Mutating a nanobody against a phage VRR-NUC domain protein

The surface covered by this nanobody is made of a helix, a neighbouring strand and their flanking segments, with hydrophobic side chains lying among charged ones. It belongs to a VRR-NUC domain containing protein from an uncultured Caudovirales phage.

Target sequence: MQYLEDREQIALFTWVRLMEKEYPLLQLIYHTPNGGFRDKRTAAKLRAMGVKPGVWDIFIPAPSPLWVEMKVGKNKLTLSQKKWKEDLEPYGYNFVTCYTWVEAARAIGLHLGIPEDKLPS

Starting nanobody: QVQLQESGGGLVQPGGSLRLSCAASGRTFGFLGVGWFRQAPGKGREFVASIDLVSLSTDYTDSVKGRFTISRDNAKNTMYLQMNNLKPEDTATYYCARSTRYSPPDLPEGYDHWGQGTQVTVSS

Predicted starting complex, target first:
């Protein structure tokens, strides 16, 4: 399941790189590296440095804040991911869960004002 | 800002058809969802149909499934509601709405831009 999410996210950022010359705000989006294997010492250090559970995968800072979480299959938001969404939405943060790179590209593109006929479907 | 204008309402006999249009002007990007609601006299606004612009999935209230179809022309910034086999209980003012945030599609609170409404009357 994790490798399937990774493949969708790789496909998404492939699309981002193809489009970012024409739509420069795509150059500002980034992945928060919250997953993957970490040994015990590395995990403890990152926690001490302020890493928190449930931070969403992808952030779009402009024109307004949007968090995107990639899921595959029947995977749902974790309790910590739901709490981040609930705590930040009152402050104007937007959140979308996407199950394919096409959905994520459409969510990001609509958010950035990219014409719908330029978005994958 | 964005302004939404419905059109296409009117008087129709039971069994007839109408196509409602919702034209957007002003800012026309950043919307994640579009929907139709209706309000009969003395009642609150009732969800009719929606389309999620991210997933392209549609949702309909049970009483209109198979009879109503939501669609849009993204080149014209226009949303449509095709209403077939109309019944007297479909009589209402119909509103289009758009959302810039994710929320359950059937809740009016999730929509932050509304049109002024168009009257649909189904009567013999």

Residues are numbered sequentially along each chain, not by an antibody scheme. All structures and effects described here are model predictions, untested by experiment.

At the start, the nanobody's CDR1 meets target L110 and G113, while CDR2 lies against target E103, R106 and A107. Y102 in CDR3 touches target V96, and framework residues R72 and N74 reach target E116. Each variant is built on the best design so far, called the reference, and compared with it. Mutations always refer to the nanobody.

1. V54→W in CDR2 is expected to reduce affinity. The valine rests against target E103 and A107, with its backbone hydrogen-bonded to R106, whereas the tryptophan variant cannot be placed reliably. The large indole probably does not fit so close to the helix. V54 stays.

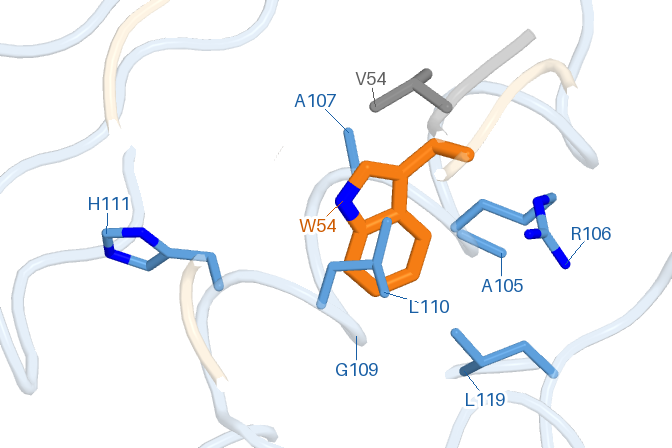
V54→W overlaid on the earlier design's pose near target R106, A107 and L110, with the old side chain gray, the new one orange and target residues blue. These views use one predicted model apiece and draw its polar contacts as dashes; the discussion ignores those that don't recur across predictions.

2. With D52→N in CDR2 and Y102→S in CDR3, the variant scores above the reference. Neither residue at 52 keeps a lasting contact with the target. Serine at 102 still touches target V96, and nanobody T100 gains a backbone hydrogen bond to target N94. A smaller side chain may let CDR3 approach the strand, though this pair alone cannot separate the effects. Both mutations are carried forward.

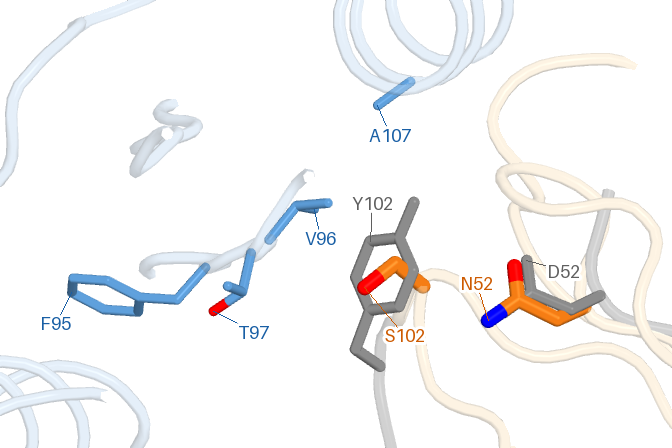
D52→N and Y102→S, shown with target F95, V96, T97 and A107.

3. L56→G in CDR2 makes the nanobody much less likely to bind, by the model. The leucine lies against target R106, and without it no dependable complex emerges. Glycine offers no side chain to cover the arginine's hydrocarbon stem and may also loosen the loop. L56 is retained.

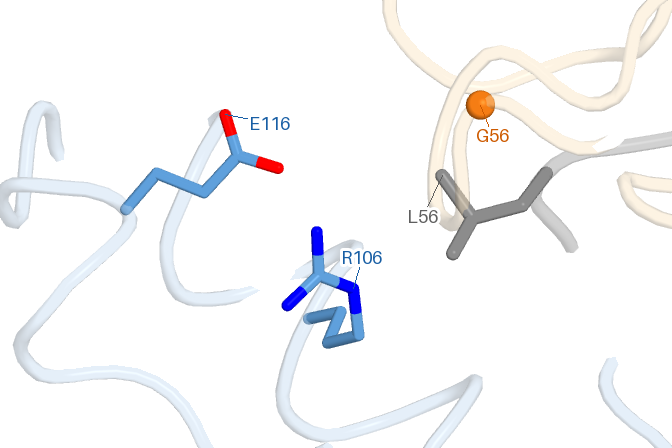
L56→G beside target R106 and E116.

4. Combining L32→N in CDR1 with V54→Y is expected to hurt badly. In the reference, L32 makes a hydrophobic contact with target L110 and V54 sits against E103 and A107; the variant's position is uncertain. A polar amide is a poor partner for leucine, and tyrosine may crowd the helix, so either could be responsible. Neither is kept.

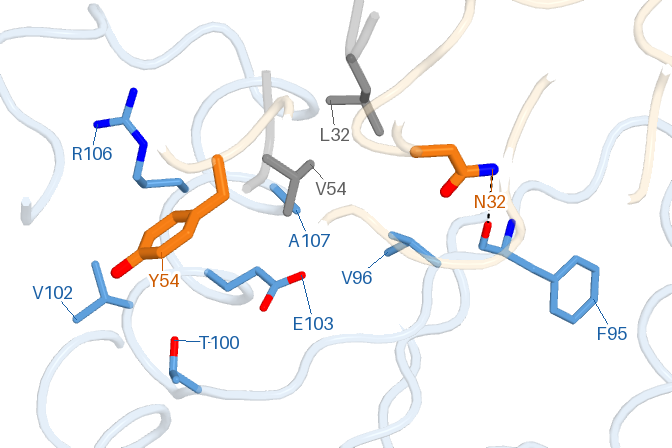
L32→N and V54→Y, shown with target V96, E103, R106 and A107.

5. S102→Y, which restores the original tyrosine while keeping N52, scores far below the reference. The serine touches target V96, but with the ring back the model finds no convincing arrangement. This suggests that the gain in variant 2 depends on the smaller residue at 102, and that N52 is not enough by itself. Serine stays.

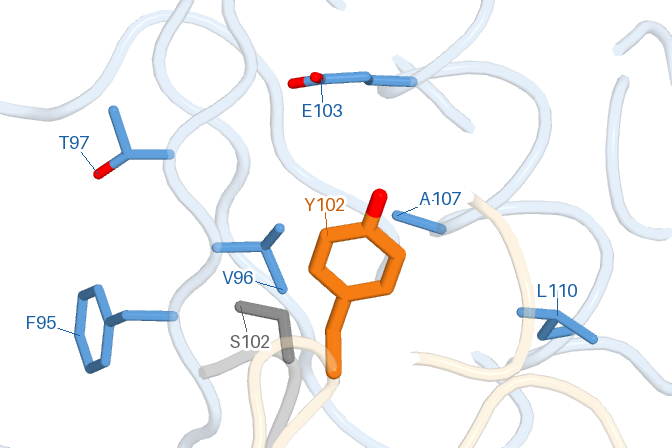
S102→Y overlaid on the earlier design's pose near target F95, V96 and T97.

6. The R101→Y variant, altered in CDR3, is predicted to bind much more weakly. The arginine forms a salt bridge with target E89, which a neutral tyrosine cannot reproduce, and the variant has no well-defined placement. Losing that charge pair is a plausible cause, so the position appears to suit a long, positive side chain. R101 remains.

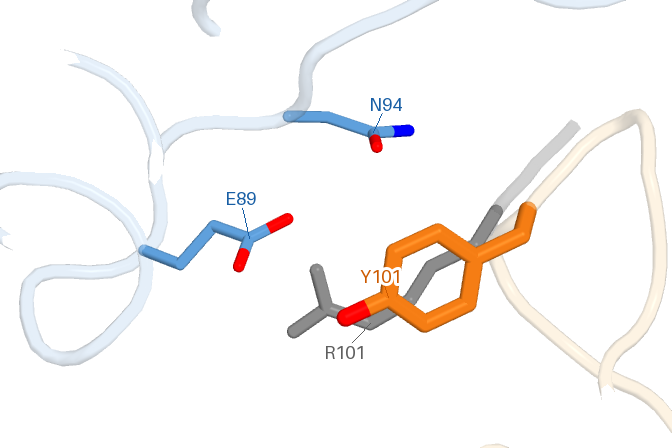
R101→Y overlaid on the earlier design's pose, with target E89 and N94.

7. F29→S in CDR1 is expected to enhance affinity. The phenylalanine leans on target G113, which the serine only grazes. Reduced contact does not itself explain the gain, though a large hydrophobic ring may have little to bury against a loop glycine. This variant becomes the reference.

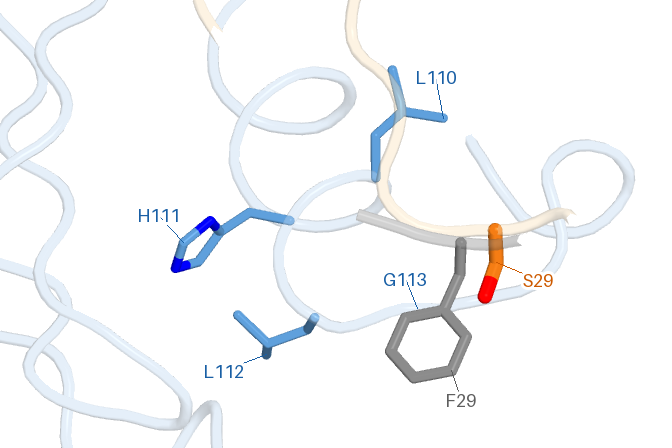
F29→S next to target L110, H111, L112 and G113.

8. Together, V34→L in CDR1 and S55→R in CDR2 make binding more likely, by the model. Position 34 has no persistent target contact before or after. Serine at 55 simply touches target E103; arginine keeps that contact, adds a salt bridge to it and hydrogen-bonds to the backbone of target T97. Nanobody L56 also now reaches target S121. The arginine's links to helix and strand offer the likelier explanation, but L34 could contribute indirectly. Both are adopted.

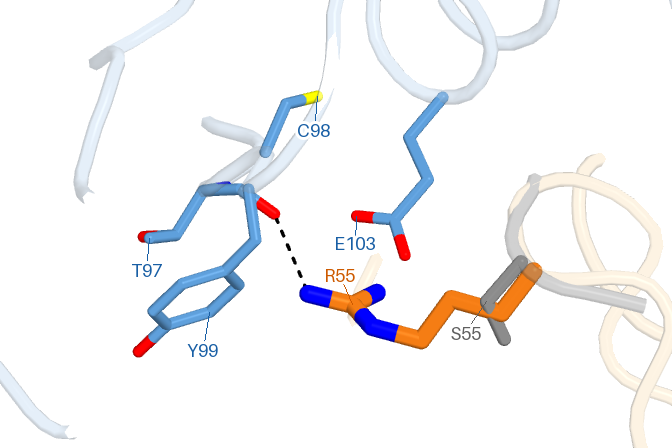
S55→R among target T97, C98, Y99 and E103.

9. The CDR2 pair V54→F and L56→R is expected to reduce affinity sharply. Phenylalanine extends the valine's contacts with target E103 and A107 to V96, C98 and R106, and nanobody S102 gains a hydrogen bond to the backbone of target F95. Arginine at 56 keeps the leucine's contacts with target R106 and S121, but brings a positive charge beside R106. Repulsion, crowding by the ring or both may outweigh the added contacts. The reference stands.

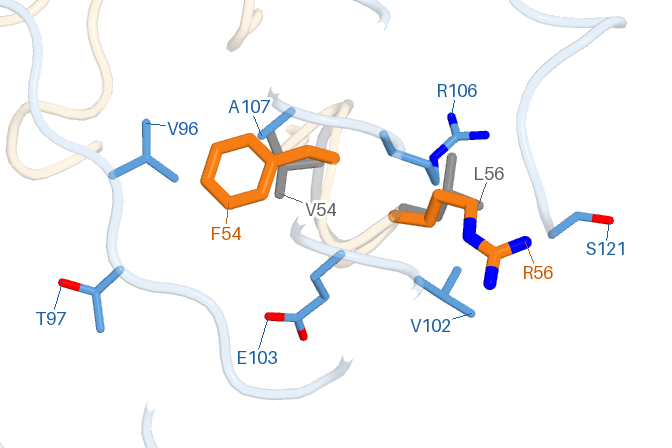
V54→F and L56→R, with target V96, E103, R106, A107 and S121.

10. Making F31→L in CDR1 along with R55→Y gives a variant that scores far below the reference. F31 only brushes target L110, whereas R55 engages E103 and the T97 backbone. The model cannot settle on a position for the variant. Loss of the arginine's salt bridge is the more obvious suspect, although F31 may help shape its loop. Both mutations are dropped.

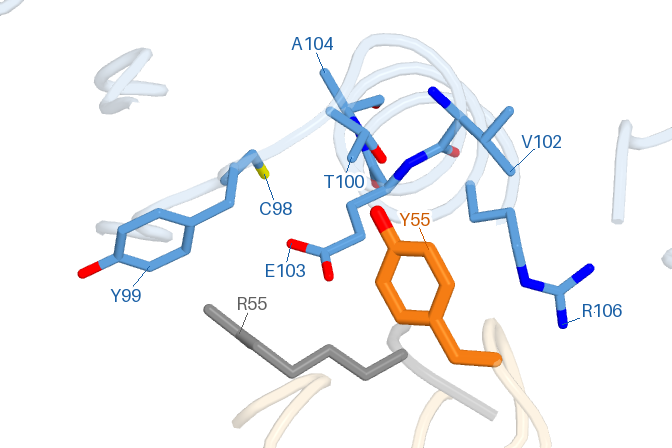
R55→Y overlaid on the earlier design's pose near target C98, Y99 and E103.

11. With S102→G, the nanobody is predicted to bind more tightly. The serine's contact with target V96 gives way to a hydrogen bond from the glycine backbone to target N94. Having no side chain, glycine probably lets CDR3 settle closer to the strand, in line with the earlier preference for serine over tyrosine. G102 joins the reference.

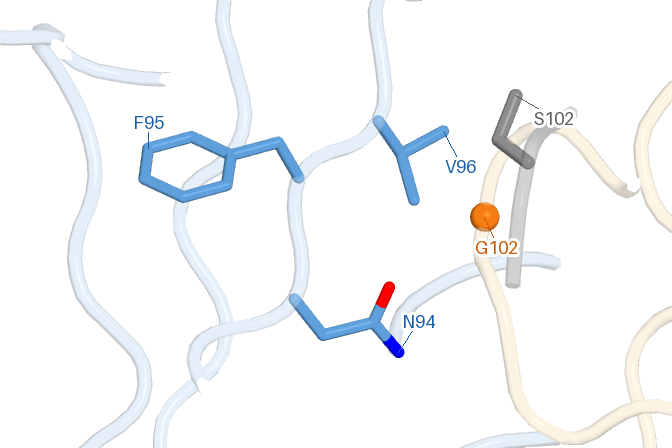
S102→G alongside target N94, F95 and V96.

12. S29→N paired with L56→T is expected to hurt considerably. Asparagine contacts target L112 where serine skimmed G113, and nanobody G30 gains a backbone-to-backbone hydrogen bond with target L110. However, threonine scarcely reaches target R106 and loses S121, while nanobody T100 and G102 lose their hydrogen bonds to target N94. The nanobody seems to shift toward its CDR1 contacts at the expense of CDR3, though neither mutation can be singled out. The pair is discarded.

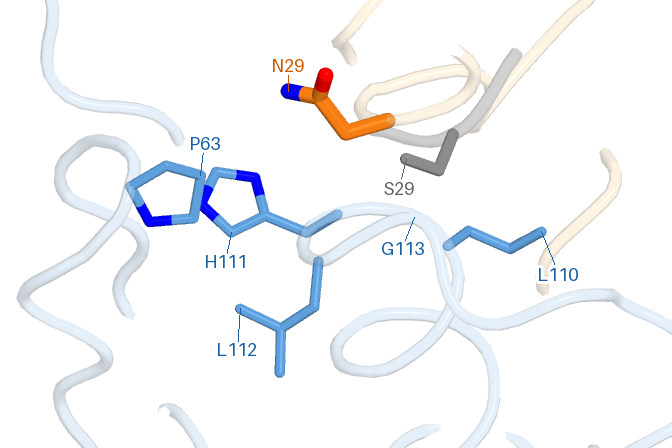
S29→N near target L110, L112 and G113, with the old binder overlaid on the new pose.

13. L56→F scores below the reference. Phenylalanine touches the same target residues as leucine, R106 and S121, so the contacts leave the decline unexplained. A rigid, flat ring may simply fit here less well than a branched aliphatic chain. Leucine is kept.

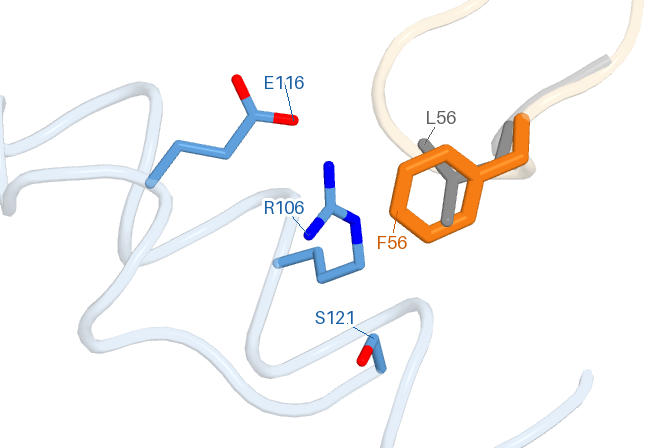
L56→F beside target R106, E116 and S121.

14. G102→T leaves the nanobody less likely to bind, by the model. The glycine's backbone hydrogen bond to target N94 disappears, and threonine makes only glancing contact with V96. Nanobody G30 gains a backbone bond to target L110, apparently too little to compensate. A branched side chain probably holds CDR3 away from the strand, so glycine stays.

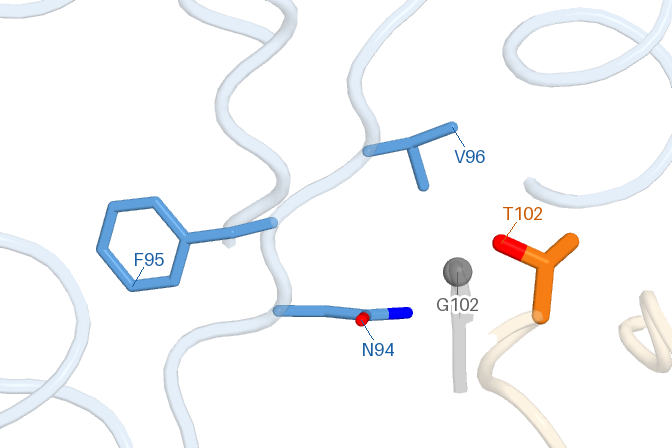
G102→T alongside target N94, F95 and V96.

15. For R55→D, the prediction is much weaker binding. Aspartate still touches target E103, but the salt bridge becomes an encounter between negative charges, and the hydrogen bond to the T97 backbone is lost. Nanobody G30 again bonds to target L110 without rescuing the variant. This single mutation supports a preference for positive charge and reach at 55, and R55 is retained.

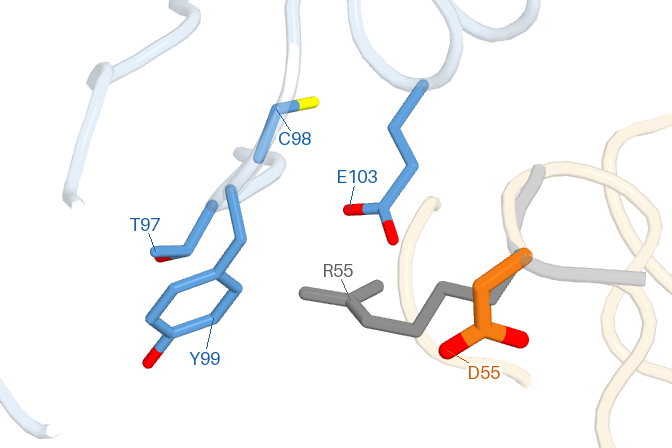
R55→D among target T97, C98, Y99 and E103.

The best design overall is variant 11, which carries F29→S, V34→L, D52→N, S55→R and Y102→G. It scores far above the starting nanobody, and its interface is modelled with confidence.

Final nanobody: QVQLQESGGGLVQPGGSLRLSCAASGRTSGFLGLGWFRQAPGKGREFVASINLVRLSTDYTDSVKGRFTISRDNAKNTMYLQMNNLKPEDTATYYCARSTRGSPPDLPEGYDHWGQGTQVTVSS

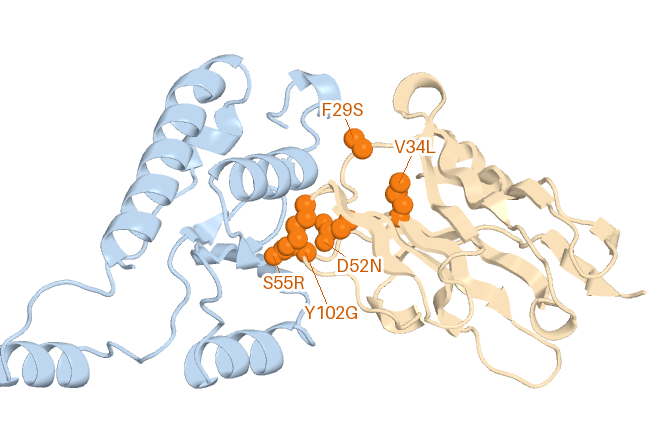
The whole final complex, with the target pale blue, the nanobody pale orange and side chains that differ from the start as orange spheres.

Along the target's helix, the predictions favor moderately sized aliphatic side chains from the nanobody: L32 against L110, V54 against E103 and A107, and L56 against R106 and S121. They also favor a long, positive residue at 55, where arginine pairs with target E103 and reaches the T97 backbone. The backbone of nanobody L53 bonds to target R106, and framework R72 and N74 hold target E116, although R72 also lies near the similarly charged R106.

At the strand, the model prefers a close backbone approach, with nanobody T100 and G102 hydrogen-bonded to target N94. Arginine is preferred to tyrosine at nanobody position 101; it pairs with target E89 earlier and bonds to the Y93 backbone in the final complex. At the CDR1 edge, serine at 29 is favored over phenylalanine.

The predictions argue against aromatic bulk at 54, bulky or branched residues at 102, glycine or phenylalanine at 56, and negative charge facing target E103. Positive charge at 56 and a polar residue at 32 also look unfavorable, though each appears only alongside another mutation.